# Mutating a minibinder against a tetratricopeptide repeat protein

The target is a tetratricopeptide repeat protein from Acinetobacter.

Target sequence: MNLKEAKEIFEQAIEANRNDNIDKAIELFSQIGKTSNEMKEIYAKAQLNLGNLLSDLKRFSEAEQAYKNVLRADRVESYASAQFNLG

Starting binder: MSEEEKEEIKEKKEHLIEIAELAYLANEVMLDKMKDKKDSDEYKDMEKKLKKLKKELKKDKKKEASEEAIDEIRDILRKFKDLFRNVIIEH

Backbone model:
Amino acid sequence: MNLKEAKEIFEQAIEANRNDNIDKAIELFSQIGKTSNEMKEIYAKAQLNLGNLLSDLKRFSEAEQAYKNVLRADRVESYASAQFNLG
Amino acid sequence: MSEEEKEEIKEKKEHLIEIAELAYLANEVMLDKMKDKKDSDEYKDMEKKLKKLKKELKKDKKKEASEEAIDEIRDILRKFKDLFRNVIIEH
Repeated sequence: MNLKEAKEIFEQAIEANRNDNIDKAIELFSQIGKTSNEMKEIYAKAQLNLGNLLSDLKRFSEAEQAYKNVLRADRVESYASAQFNLG
Repeated sequence: MSEEEKEEIKEKKEHLIEIAELAYLANEVMLDKMKDKKDSDEYKDMEKKLKKLKKELKKDKKKEASEEAIDEIRDILRKFKDLFRNVIIEH
């Protein structure tokens, strides 16, 4: 999957969510993988949306993993660890 | 309420707090990726809401565990979703 295809799937997922097709939105966001450096940003965005949708459905173990994937998508883990420990 | 029921509610609240703290950090990362738009009304509104939600989460973390406290934390999680909806993702 290239970045152009991932952006199209992301837009479809957003539209599905706006139409309350939550299961479809989850499926579409899940198709966006971390396959290259150029995909890191859209992958992080997809995982954030996924975590929020899963949290709304009370699927908390899956939501936790999605949120952790946001934090791991870049150098964010170092930042997140520092902020979390300041808590 | 039995001691077992009190402990179950406490563990449920603690787990939900962990999820909410992760959600907060994920939203903070996404807001930081938008800092090139920091002068926009949209960015400023999201920043303000994120700070407010962090303060609300800190208050709920300190509260005694109860179904009411758990429901408040769930509302915070829903509000994190609303923050993301205010971000135009095609950017």

Every structure and effect described here is a computed prediction, with no binding measurements behind it.

## The binder's first and third helices

Q: In step 1, binder I89 rests against target F10 and K45. What does I89F do?

A: Predicted binding is essentially unchanged, so the starting binder remains the template, the best design so far. The new ring only grazes target F10, and its extra bulk seems to find no use.

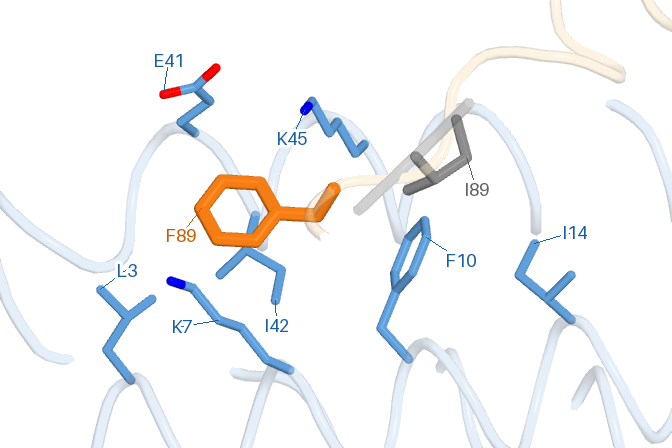
I89F near target F10 and K45, with the old side chain gray, the new one orange and target residues blue. Here and below, any dashes link polar atoms that lie close in one sampled model; a bond that most other predictions lack is treated as absent in the text.

Q: Step 2 is E28A+D39S. Binder E28 touches target Y79, while D39, in a loop, has no stable partner. What follows?

A: The pair is predicted to diminish binding sharply and is dropped. No reliable complex emerges. Losing the contact with target Y79 may matter, but neither mutation is tested alone.

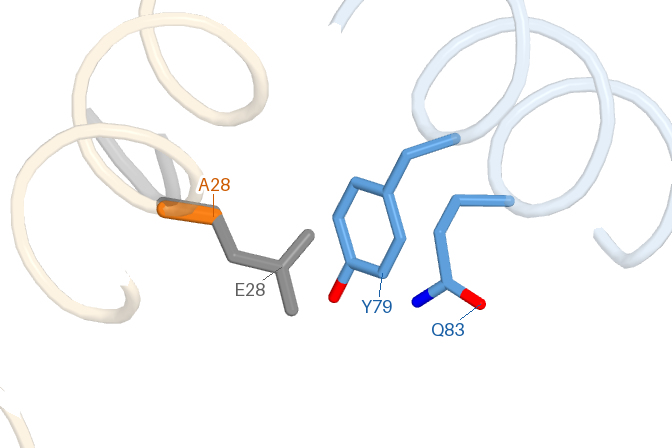
E28A overlaid on the template's pose, near target Y79 and Q83.

Q: Binder A23 lies against target Y67. How does step 3, A23F, fare?

A: It is predicted to diminish binding greatly, so alanine stays. The binder's placement becomes uncertain, probably because a phenyl ring cannot fit where a methyl group meets the target.

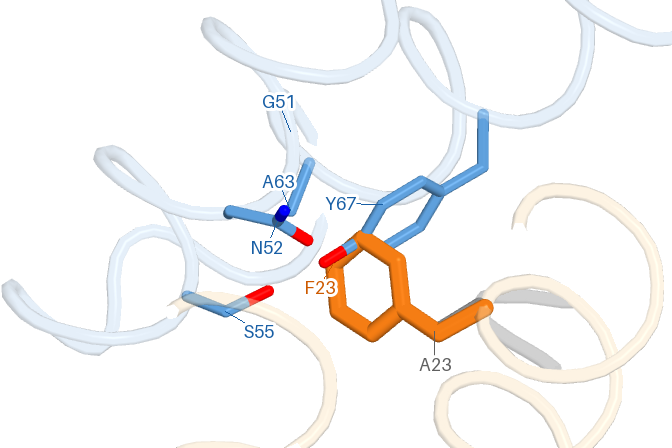
A23F overlaid on the template's pose, near target N52, S55 and Y67.

## Around target L48 and V70

Q: Step 4 makes N27H, where the binder's asparagine only brushes target L48. What happens?

A: This mutation is predicted to boost binding and enters the template. H27 lies against target L48 and hydrogen-bonds to target N52. Histidine likely suits this mixed surface by offering both a flat ring and polar nitrogens. The loss of helix 1 contacts with target A80 and F84 does not cancel the gain.

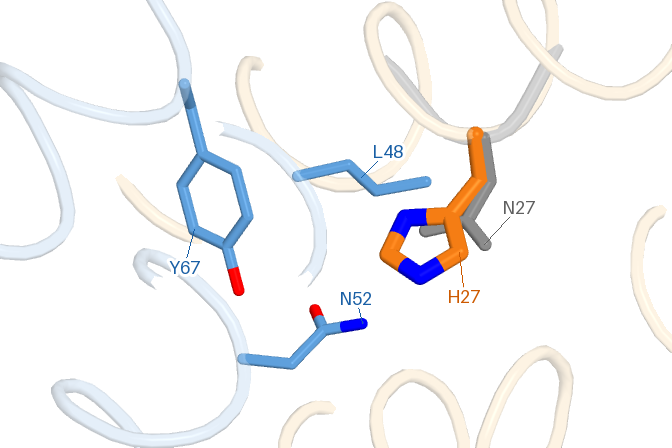
N27H beside target L48, N52 and Y67.

Q: Binder V29 contacts target V70 and D74. What comes of V29E in step 5?

A: On this template it is predicted to diminish binding severely, and is rejected. No dependable binding arrangement is found. Placing an acid near target D74 may be more than this version of the interface can absorb.

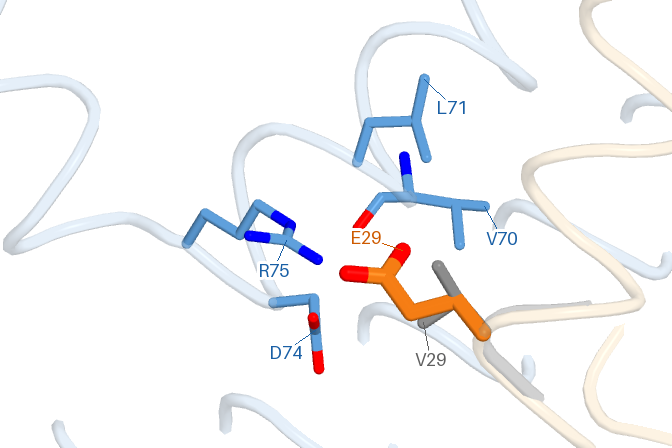
V29E overlaid on the template's pose, near target V70, L71 and D74.

Q: Step 6 tries F84L, at a binder ring touching target L48. What is the effect?

A: Predicted binding holds steady, and F84 is kept. Leucine reaches target L48 and N49, suggesting that a nonaromatic hydrophobic group serves equally well.

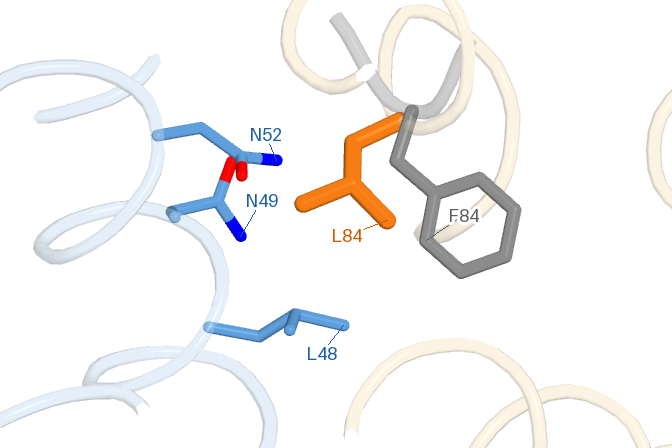
F84L beside target L48, N49 and N52.

## Near the target's charged residues

Q: Step 7 is I19V+R74E. Binder I19 leans on target F60, which binder R74 just skims. How does the pair do?

A: Together they are predicted to boost binding, and both join the template. V19 meets target Y67, while E74 contacts target F60 and forms a salt bridge with target K58. The starting arginine sat near that lysine, so turning repulsion into attraction is a plausible reason, though the valine may contribute.

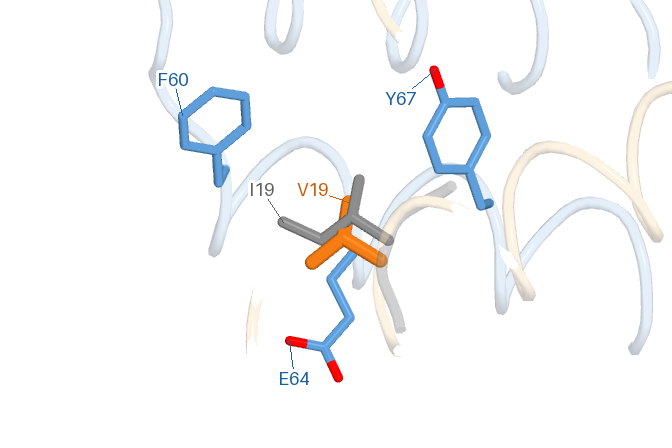
I19V beside target F60, E64 and Y67.

Q: Binder V29 touches target D74, and binder E74 contacts target K58 and F60. What does step 8, V29R+E74Y, bring?

A: The combination is predicted to diminish binding drastically and is discarded. The complex cannot be placed with confidence. Tyrosine cannot keep the salt bridge, and arginine may be too bulky despite the nearby acid; either could be responsible.

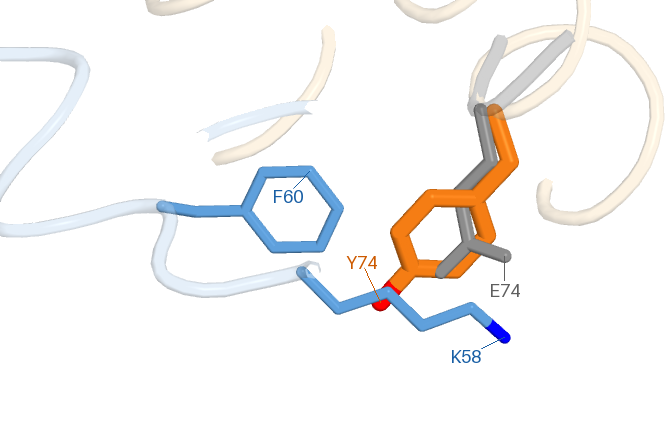
E74Y overlaid on the template's pose, near target K58 and F60.

Q: Step 9 makes K81M+E90Q. Binder K81 touches target N52 and salt-bridges to target D56, while binder E90 grazes target K45. What results?

A: Binding is predicted to stay level, and the template stands. M81 keeps both neighbors without a charge, Q90 has no lasting contact, and binder H15 gains contacts with target F60 and E64. The bridge to target D56 appears dispensable.

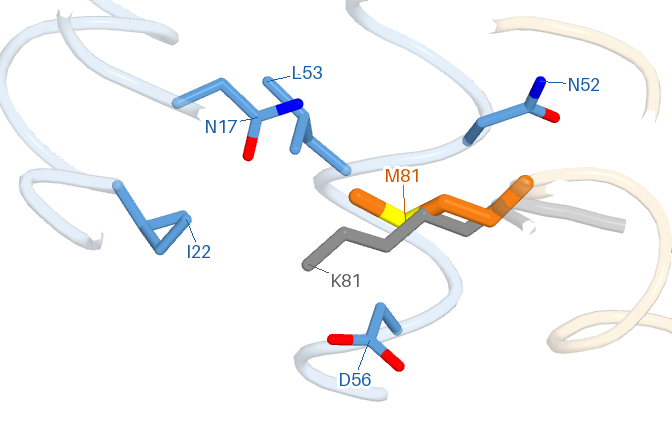
K81M beside target N52, L53 and D56.

Q: Binder L25 meets target L71, V29 meets target D74, and D32 has no regular partner. What about L25E+V29E+D32E in step 10?

A: The trio is predicted to diminish binding steeply and is not kept. It yields no trustworthy complex. Replacing two hydrophobic contacts with acids near target D74 may be the cause, though no single mutation can be blamed.

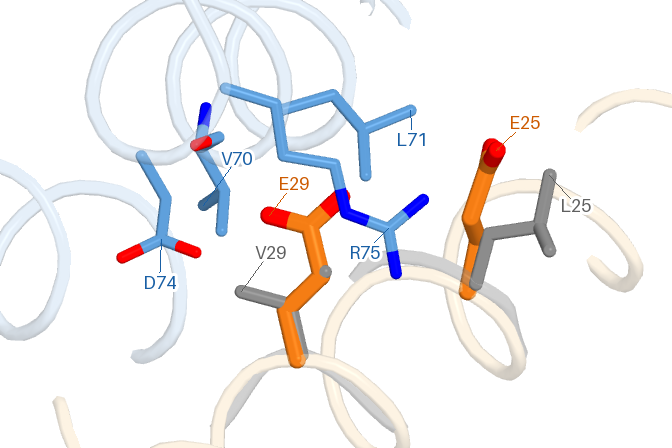
L25E+V29E overlaid on the template's pose, near target V70, L71 and D74.

Q: Step 11 is M34L+I89E. In the current template, neither binder residue holds a consistent target contact. What changes?

A: The pair is predicted to boost binding and is carried forward. L34 stays off the target, but E89 lies against target I14 and salt-bridges to target R18. Binder H15 also gains contact with target S61 and a hydrogen bond to target E64. The new charge pair may help, although its share is not isolated.

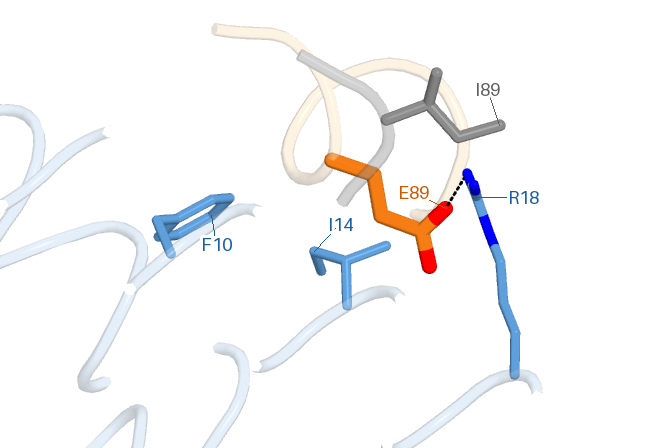
I89E beside target F10, I14 and R18.

Q: Binder V29 now touches target L71 and D74. How does V29E fare in step 12?

A: This time predicted binding is about the same, and valine is retained. E29 sits near the like-charged target D74, and the contacts from binder V19 to target E64 and binder K81 to target D56 lapse. The contacts do not explain the contrast with step 5; perhaps the mutations adopted since then make the interface more tolerant.

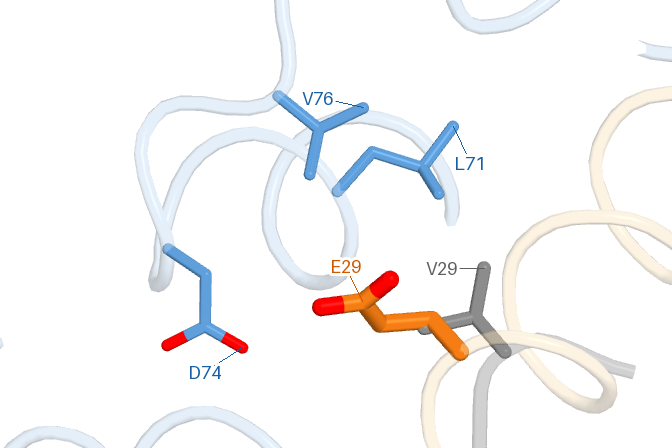
V29E beside target L71, D74 and V76.

## Loops, chain ends and the interface rim

Q: Step 13 makes E3P+K38I+K81G. Of these binder residues, only K81 engages the target, through its salt bridge to D56. What is the outcome?

A: The three are predicted to boost binding and become part of the template. P3 and I38 remain clear of the target, and G81 scarcely reaches target N52. Elsewhere, binder E74 nestles against target K58, binder R78 no longer sits near that like charge, and binder H91 makes a backbone hydrogen bond to target K45. A small repositioning could explain the gain, but which mutation drives it is unknown.

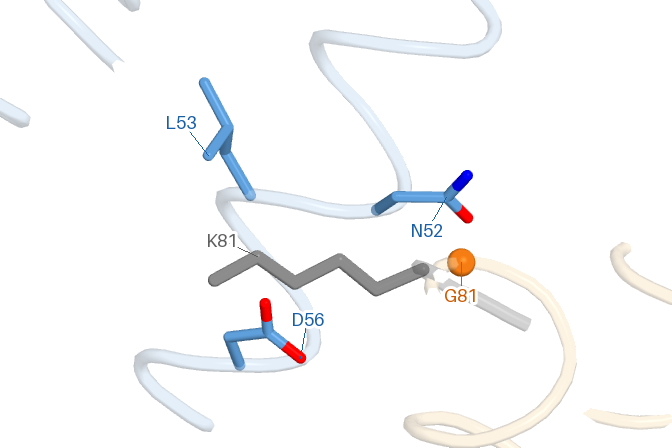
K81G beside target N52, L53 and D56.

Q: Binder L16 rests on target F60. What does step 14, L16M, do?

A: It leaves predicted binding much as it was, so leucine stays. Methionine covers the same ring, although binder E74 loses some contact with target K58. Either hydrophobic side chain seems adequate.

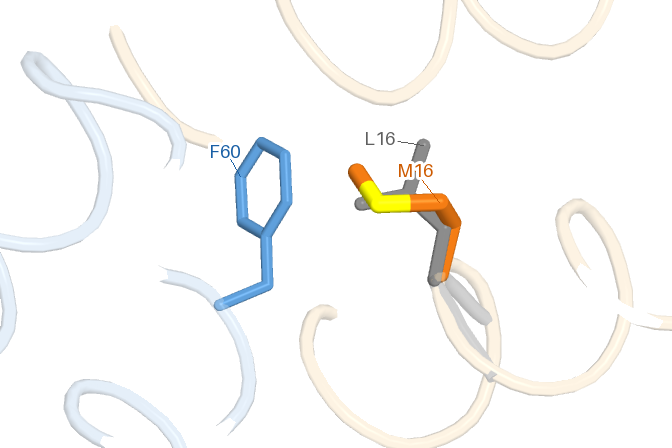
L16M beside target F60.

Q: Step 15 is I88D+H91W. Binder I88 touches target K45 and L48, and binder H91 has its backbone bond to target K45. What follows?

A: No real change in binding is predicted, and neither mutation is adopted. D88 loses its hold, and binder E89 parts from target I14 and R18. Meanwhile W91 lies along target K45, binder M30 gains target V70, and binder F84 gains target L48. The gains may offset the losses.

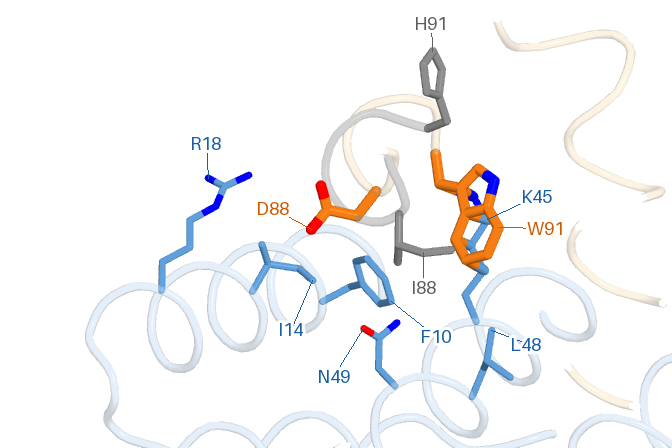
I88D+H91W near target I14, R18, K45 and L48.

## Around target D56 and Y67

Q: Binder R78 makes glancing contact with target D56. How does R78L do in step 16?

A: Predicted binding hardly moves, and the template is unchanged. Leucine settles against target D56, but a nonpolar group probably gains little from a carboxylate.

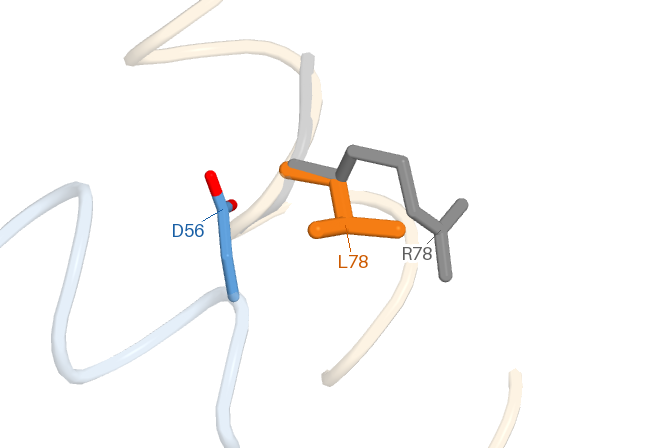
R78L beside target D56.

Q: Step 17 is V19A+A26M+L77M. Binder V19 touches target F60, E64 and Y67; A26 touches target Y67 and V70; and L77 touches target F60. What happens?

A: The set is predicted to diminish binding heavily and is dropped. No convincing complex is obtained. Lost coverage at binder position 19 or crowding at 26 could be responsible, and L77M cannot be excluded.

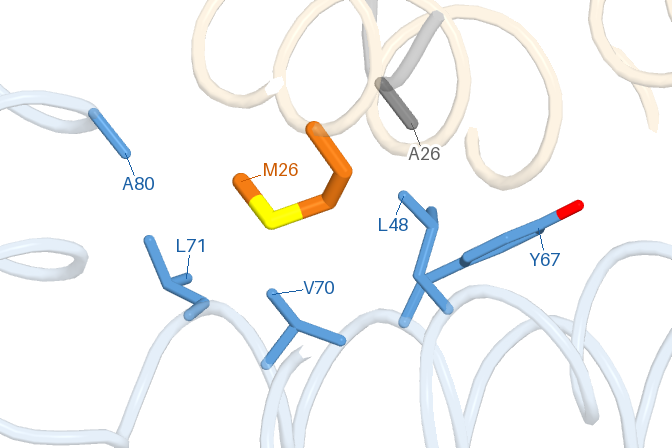
A26M overlaid on the template's pose, near target L48, Y67 and V70.

Q: Step 18 makes A26L alone, at the binder alanine facing target Y67 and V70. What is the result?

A: Leucine is predicted to diminish binding, so alanine stays. L26 adds target L48 and L71 to its neighbors, and binder L22 gains target Y67. However, binder V19, L22 and L25 lose target F60, E64 and L71, respectively. The larger side chain probably levers helix 1 out of place.

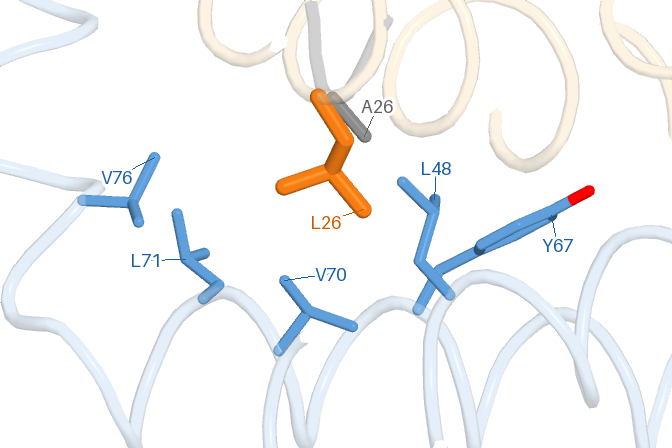
A26L, with the old binder overlaid on the new pose, near target L48, Y67, V70 and L71.

## The whole interface

The best design comes from step 13 and carries E3P+I19V+N27H+M34L+K38I+R74E+K81G+I89E. Together these mutations are predicted to boost binding greatly over the start, with a confidently modelled interface.

Final binder: MSPEEKEEIKEKKEHLIEVAELAYLAHEVMLDKLKDKIDSDEYKDMEKKLKKLKKELKKDKKKEASEEAIDEIEDILRKFGDLFRNVIEEH

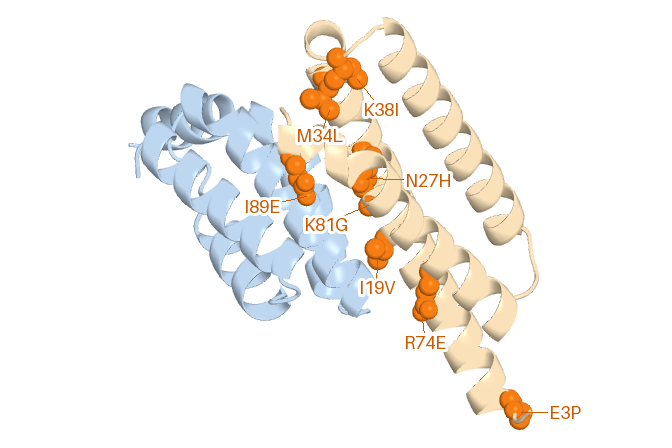
The final complex, with the target pale blue, the binder pale orange and side chains that differ from the start as orange spheres.

The predictions favor a hydrophobic face on the binder's first helix: L16 and V19 at target F60, L22 at target E64 and K68, L25 at target L71, and M30 at target A44, K45 and L48. Binder positions 23 and 26 do best as small alanines against target Y67. From the third helix, L77 and I88 add hydrophobic contact with target F60 and L48, respectively.

Around this core, the models favor matched polar partners. Binder H27, the only gain traced to a single mutation, hydrogen-bonds to target N52, and binder H15 to target E64. Acids at binder positions 74 and 89 meet target K58 and R18, while binder K33 pairs with target D74. A salt bridge to target D56 appears unnecessary.

The predictions argue against bulky side chains at binder positions 23 and 26, and against crowding acids into the stretch from 25 to 32. Valine is the safer choice at 29, where glutamate is neutral at best and can be very costly.